# Designing a minibinder against an Enterococcus nucleoid-associated protein

An isoleucine in a lysine-rich loop stood out at this site on the target, a nucleoid-associated protein from Enterococcus. It offered a hydrophobic foothold amid many positive charges.

Target sequence: MGGTMNLTDNYKENKISLARIYKINKSSEEVTNIENVPESLNTYAKNLIDENFSRENRREFIFTRENVEPKILIDKLRYAIIEGNLEEVFEDVCDELSEKLIESQKRYSERYAMVNLKEGNVIFYLENDSFLISKVDHMGYLNGLTYNHEVGLPDEKPSQKIAHFQFIENDISVILSDSNPEIAKFWSEEFLDLKPLNTSGKNTLKAFNAIDSFIARNVTKISKTDGLDLRNNLIGYFRTSENFSATQAKEHIFGTFNAQNKEIDIENIKEKFEKNFIKKEKLIFDTQFVIDSSVIKSRIVKTIPLRKNIDLKLSGHVNNFKSDVEAIMDSQGRFKLIVNNITSDAYENFKR

Starting binder (93 residues): MDLFDLLNAMVDLADENDPDLSRLIRVYMFYEDNDDEDEEENQEYLKEAIELLAKIARKNGFPDSVISVIESASSGGDEGRLARLFRAFLRSQ

Structure prediction before any mutation:
Amino acid sequence: MGGTMNLTDNYKENKISLARIYKINKSSEEVTNIENVPESLNTYAKNLIDENFSRENRREFIFTRENVEPKILIDKLRYAIIEGNLEEVFEDVCDELSEKLIESQKRYSERYAMVNLKEGNVIFYLENDSFLISKVDHMGYLNGLTYNHEVGLPDEKPSQKIAHFQFIENDISVILSDSNPEIAKFWSEEFLDLKPLNTSGKNTLKAFNAIDSFIARNVTKISKTDGLDLRNNLIGYFRTSENFSATQAKEHIFGTFNAQNKEIDIENIKEKFEKNFIKKEKLIFDTQFVIDSSVIKSRIVKTIPLRKNIDLKLSGHVNNFKSDVEAIMDSQGRFKLIVNNITSDAYENFKR
Amino acid sequence: MDLFDLLNAMVDLADENDPDLSRLIRVYMFYEDNDDEDEEENQEYLKEAIELLAKIARKNGFPDSVISVIESASSGGDEGRLARLFRAFLRSQ
């Protein structure tokens, strides 16, 4: 029972919750339970746990098979909630998972000739039907008095790998998060025997179409020009980024955009985007995934009729779209479209 | 009917290049946008989403019994049960 603590002492309404904290020792490549958790570490862990439950970037996973070791261990927790032997089972499961974690990290490092395990902590937390695993890396710094190199837990923006298991009847819902843009295969595959529930292609298809629809409904209905410009930014994001993040997508597409039509309130659009795609409880796509742009190739083509028998085809992202494609009306009230910076070969085709 | 669950199930099943799937996603997003409180317009989006779900389900070999339940979802059927039956069918594939 050493090192198991009840974090709910300050939570009036909650049932008993359980936590265990382990230290990863880089030089010995060992993981050990911290039996007497100092108050500062307890407070740190509570703040991380609270943050992790509200984490915006996430991806859903499933176990690769029914009989993988991590699933067997986590199922023991699910059964123990009912059977009333929870604290002992929690301690045993956390010990076994922490050992599996360090063994998995050793195998992964050897297989890929990787350098340096990092000093850090592993936090296990169980509350009701939720089981959370958080691996937090220590950060190096120079001591401000001695100027010695030291490592410690950062106060802000720690490097984390997170797994959240939600027990649902006869099933386990798994959500992974990572402070890095990509969820590490060491964490998902080697340690937890997980695979993504939705492929990168399915996530890319859903996210692109959902955001394209958002632009159409909230901008294009008011201003066709601003809708085209924002759609161009959307295409640019999906073409140039390796990894999708809903928060980065918001900034890439809308962050520096200056609307032509004064009725478009970009800050309101960004707030609505956040409501619909970042803070929404149930979302049709994961908010963190590897982009597979191959599934949207046909979707990025847009054909705009100009007049009988003449169309403009936009086949991809256009750099300087606002300045290179201009609409004017001449002194006789005739509408014209100007495409600037065309190639010399294109110019020669039309030169009269 | 829980369109969220049905949409996700269809994305798992259908061909990624199927234009009906892309249209379904867009129509779902229009339906989910609560800023538009026009009841007639929302009913049109819901009707189109159900038609697309049924169309995609037919393409993917769903039994007529499941397709009939999908088509009746907007008339007050047990939407939660529909989603569970649909997911059970997918898992059996």

That residue, target Ile284, met the binder's Phe4, Leu7, Tyr28 and Met29, while binder helix 2 ran along the target helix carrying Lys206 and Arg217. All structures and outcomes here came from computation, not experiment. Each variant was built on the best design so far, the incumbent, and compared with it.

## Helix 1 and the following loop

Phe4Met replaced a ring on binder helix 1 that rested against target Lys282, Leu283 and Ile284. The variant outperformed the start in silico and became the incumbent. Methionine reached the same residues, so the contacts did not explain the gain, though a flexible chain may have fitted the loop more easily.

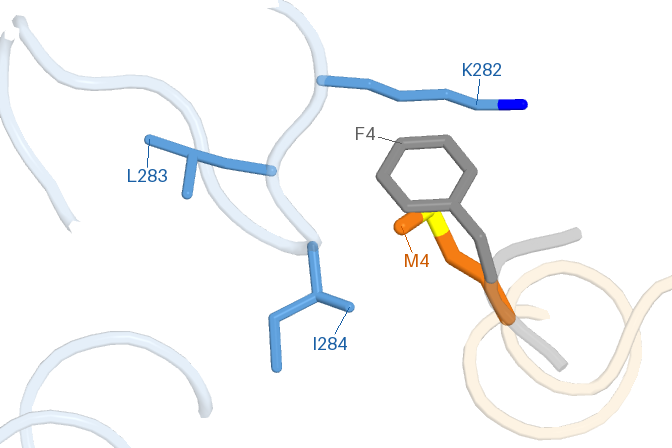
Phe4Met beside target Lys282, Leu283 and Ile284, with the old side chain gray, the new one orange and target residues blue. Dashes in these pictures mark polar contacts in a single prediction; the discussion ignores those that don't recur across predictions.

Glu16Asp shortened a binder loop residue that touched target Val295 and made a backbone hydrogen bond to Arg299. The prediction was about level, and the incumbent stayed. Aspartate kept the hydrogen bond but lost Val295, suggesting that glutamate's packing contributed little.

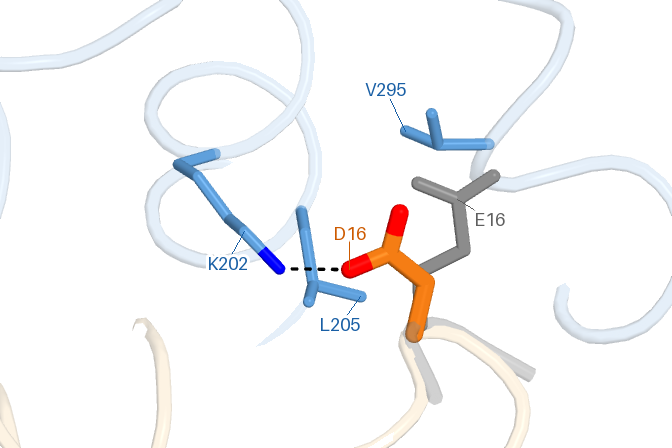
Glu16Asp with target Lys202, Leu205 and Val295.

Back on helix 1, Val11Leu enlarged a side chain nestled against target Lys202 and Lys206. This variant scored far below the incumbent and was dropped. No reliable binding pose emerged; perhaps leucine needed more room than the lysine stems allowed.

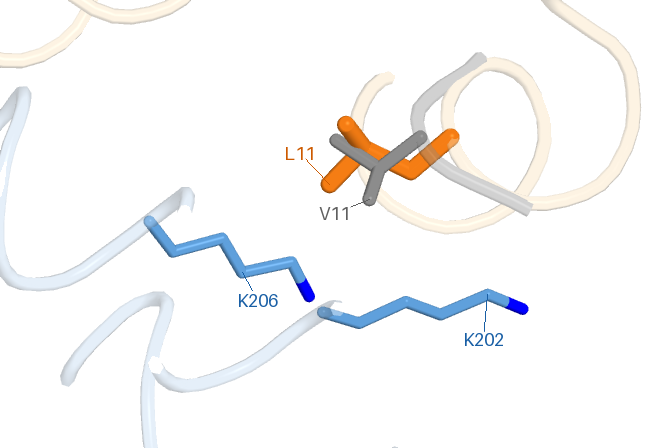
Val11Leu with target Lys202 and Lys206.

Asp18Asn neutralized a loop residue that had a backbone hydrogen bond to target Arg299. The modelled interaction got much weaker, and the binder could not be placed with confidence. Asparagine could in principle make the same backbone bond, so aspartate probably mattered for its charge or for stabilizing the start of helix 2.

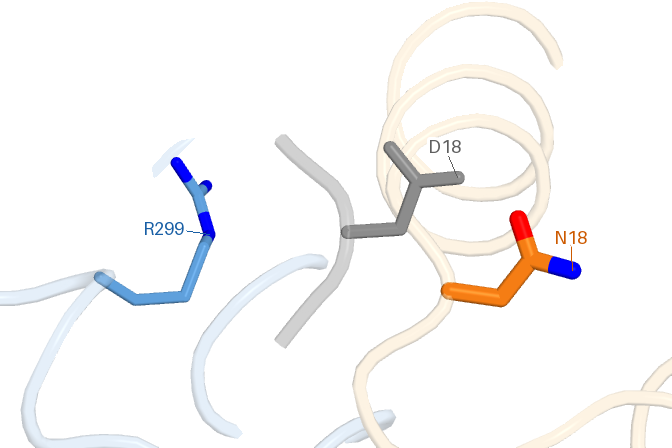
Asp18Asn with target Arg299.

Val11Glu put an acid where valine had contacted target Lys202 and Lys206. It came out far behind in the prediction, with no dependable pose. Although salt bridges looked plausible, this result and the leucine one suggested that valine's compact shape counted for more than complementary charge.

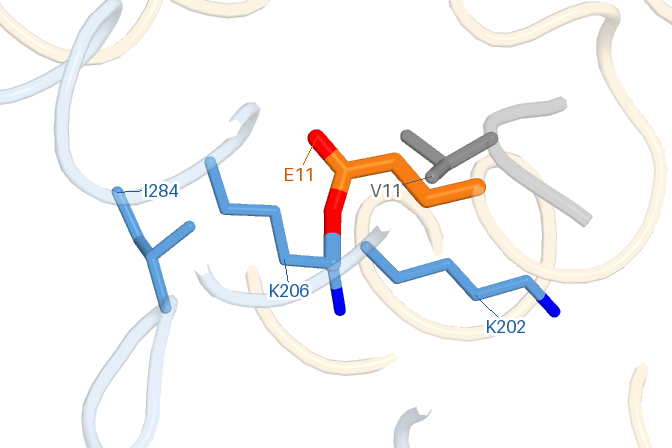
Val11Glu with target Lys202, Lys206 and Ile284.

## Helix 2 and the loop leading into it

Arg26Asn changed a helix 2 residue lying against target Ser213. Predicted binding hardly moved, so arginine was retained. Asparagine hydrogen-bonded to Ser213, binder Ile25 gained contact with target Leu205, and target Arg217 exchanged a backbone hydrogen bond with binder Phe30 for a bond with Tyr45. These shifts may have cancelled out.

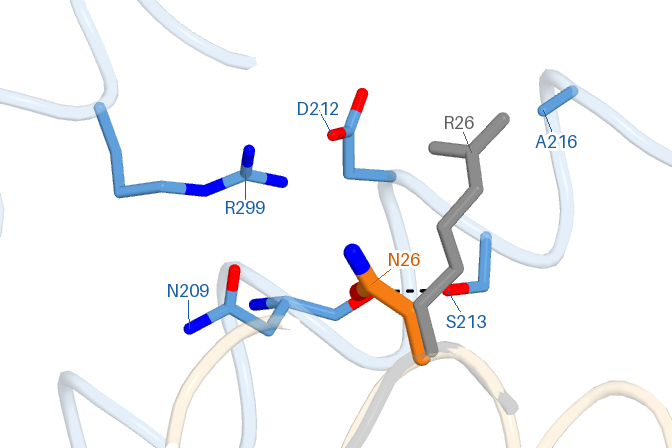
Arg26Asn with target Asn209, Asp212, Ser213 and Ala216.

Leu21Tyr introduced an aromatic ring on helix 2 where leucine only grazed target Leu205. The variant underperformed heavily in silico and gave no trustworthy complex. Tyrosine may have crowded the interface or disturbed the binder's own packing.

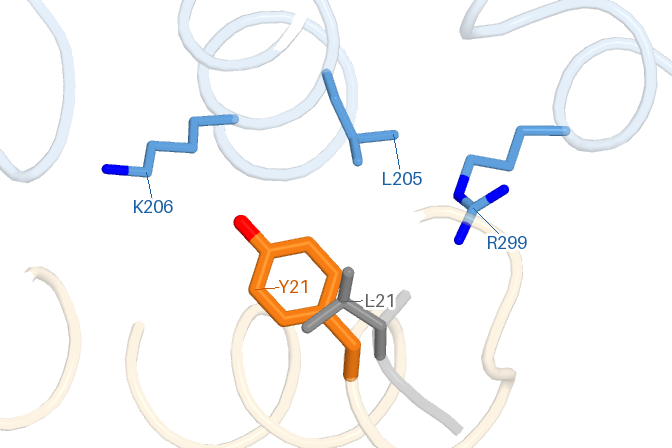
Leu21Tyr with target Leu205, Lys206 and Arg299.

One turn along, Ile25Val trimmed a carbon from a side chain pressed against target Lys206 and Asn209. The mutation was predicted to weaken binding sharply. The pose became uncertain, hinting that isoleucine's full length helped seat one helix against the other.

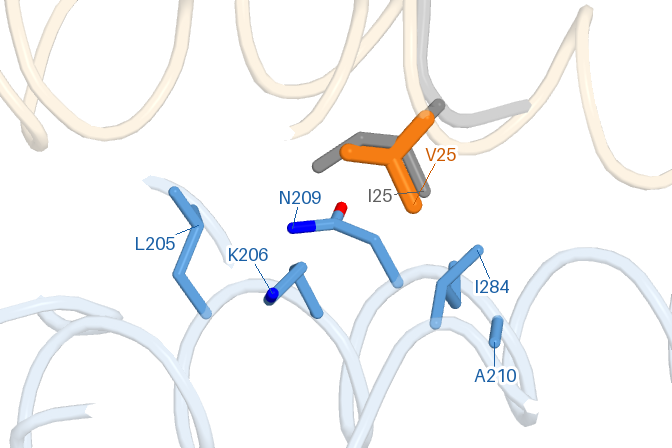
Ile25Val with target Leu205, Lys206, Asn209 and Ala210.

Asn17Asp added a negative charge at a loop position with a backbone hydrogen bond to target Arg299. It roughly tied with the incumbent in silico and was not kept. Aspartate hydrogen-bonded to target Ser298 instead, apparently an even trade.

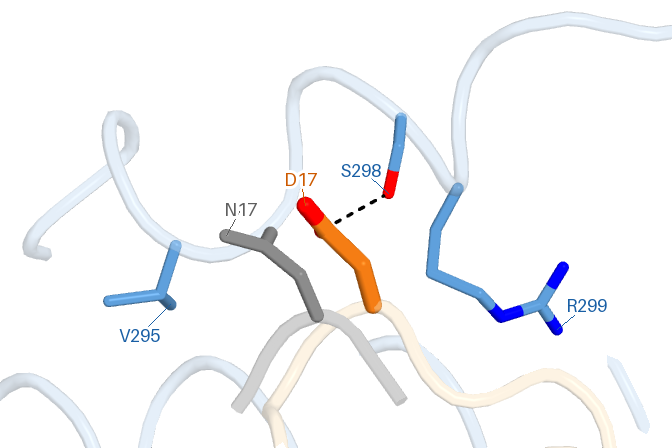
Asn17Asp with target Val295, Ser298 and Arg299.

Pro19Leu altered the start of helix 2, where proline made only glancing contact with target Arg299. The variant fell far behind in the prediction and lacked a credible pose. So light a contact hardly explained this; proline's rigid backbone may have helped initiate the helix and position the loop.

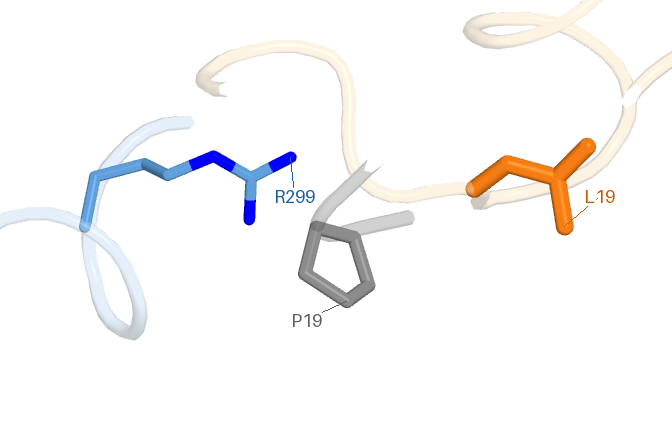
Pro19Leu near target Arg299, with the variant superimposed on the earlier design's pose.

Glu16Gln removed the charge from the loop residue that met target Val295 and Arg299. The modelled interaction was essentially unchanged, leaving the Phe4Met design as incumbent. Glutamine touched target Leu205 and Val295 but lost the backbone bond to Arg299, while binder Ser22 gained a hydrogen bond to target Asn209. The charge at position 16 therefore seemed dispensable.

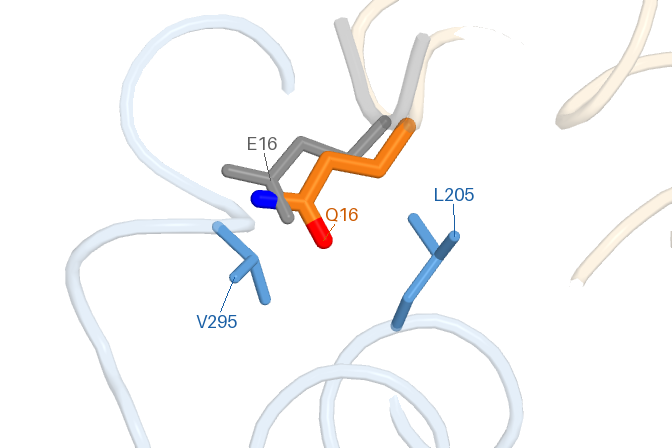
Glu16Gln with target Leu205 and Val295.

## Around target Arg217

Asp33Met replaced a helix 2 acid that lay against target Arg217 and formed salt bridges with it and Lys272. The variant came out ahead in the prediction, and the mutation joined Phe4Met in the incumbent. Methionine packed against target Phe214 and Arg217. Elsewhere, binder Glu41 gained a salt bridge to target Lys221, and binder Tyr45 hydrogen-bonded to Arg217 as Phe30 lost its backbone bond there. Burying nonpolar surface probably outweighed the lost salt bridges, which often contribute little when exposed to water.

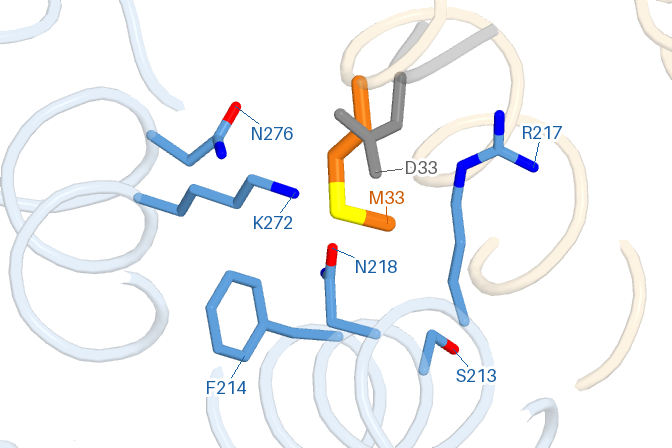
Asp33Met with target residues including Phe214, Arg217 and Lys272.

On binder helix 3, Glu41Arg reversed a charge that paired with target Arg217 and Lys221. It scored far below the incumbent and was discarded. Arginine found no stable partner, and binder Met4, Leu7 and Arg26 lost contact with target Leu283, Ile284 and Ser213, respectively. Charge repulsion may have shifted the whole binder.

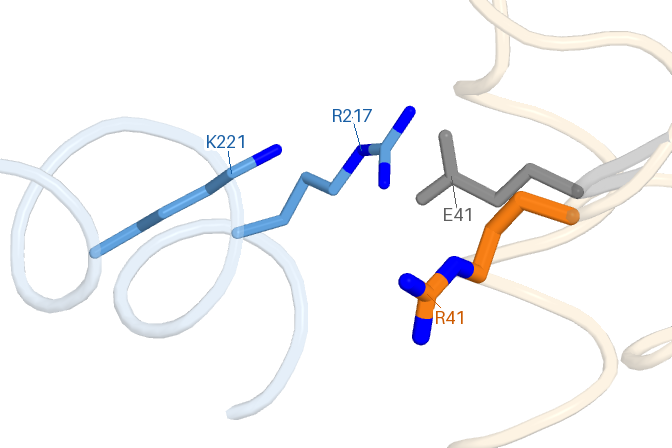
Glu41Arg with target Arg217 and Lys221.

## The patches at target Ile284 and Val295

Met4Leu + Glu16Ile changed both the helix 1 methionine, which touched target Lys282, Leu283 and Ile284, and the loop glutamate, which met target Val295 and Arg299. Together they were predicted to strengthen binding, and both were kept.

Leu4 held on to Lys282 and Ile284 but not Leu283. Ile16 preserved glutamate's contacts and also reached target Gly201. Binder Leu21 and Ile25 gained packing against target Leu205, and binder Ser22 hydrogen-bonded to Asn209, although binder Leu7 lost Ile284. A more hydrophobic loop may have settled helix 2 into place, but neither mutation was tried alone, so neither could be credited separately.

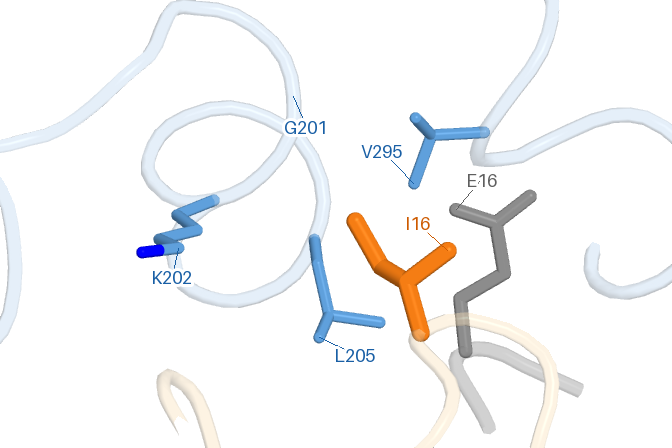
Glu16Ile with target Gly201, Lys202, Leu205 and Val295.

## The interface as a whole

The best design carried Phe4Leu + Glu16Ile + Asp33Met relative to the start. It far outperformed the starting binder in silico, and its interface was predicted with confidence.

Final sequence: MDLLDLLNAMVDLADINDPDLSRLIRVYMFYEMNDDEDEEENQEYLKEAIELLAKIARKNGFPDSVISVIESASSGGDEGRLARLFRAFLRSQ

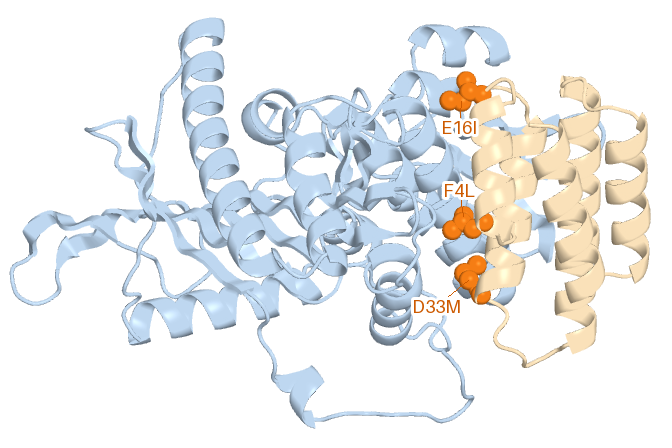
The final complex, with the target pale blue, the binder pale orange and side chains that differ from the start as orange spheres.

The predictions favored a hydrophobic strip bordered by acids. On the binder, that meant compact Val11 against target Lys202 and Lys206, full-length Ile25 against the target helix, and methionine at 33 reaching target Phe214. Aliphatic side chains suited positions 4 and 16, with leucine and isoleucine supported only as a pair. Binder Tyr28, Met29 and Phe30 completed the strip but were never varied.

Around the edge, the predictions favored keeping binder Asp18 near target Arg299, Pro19 at the start of helix 2, and Glu41 facing target Arg217. Binder positions 16, 17 and 26 tolerated the polar substitutions tried. The changes to avoid, by these predictions, were extra bulk or charge at 11, a large ring at 21, a shorter chain at 25, loss of the acid at 18 or the proline at 19, and a positive charge at 41.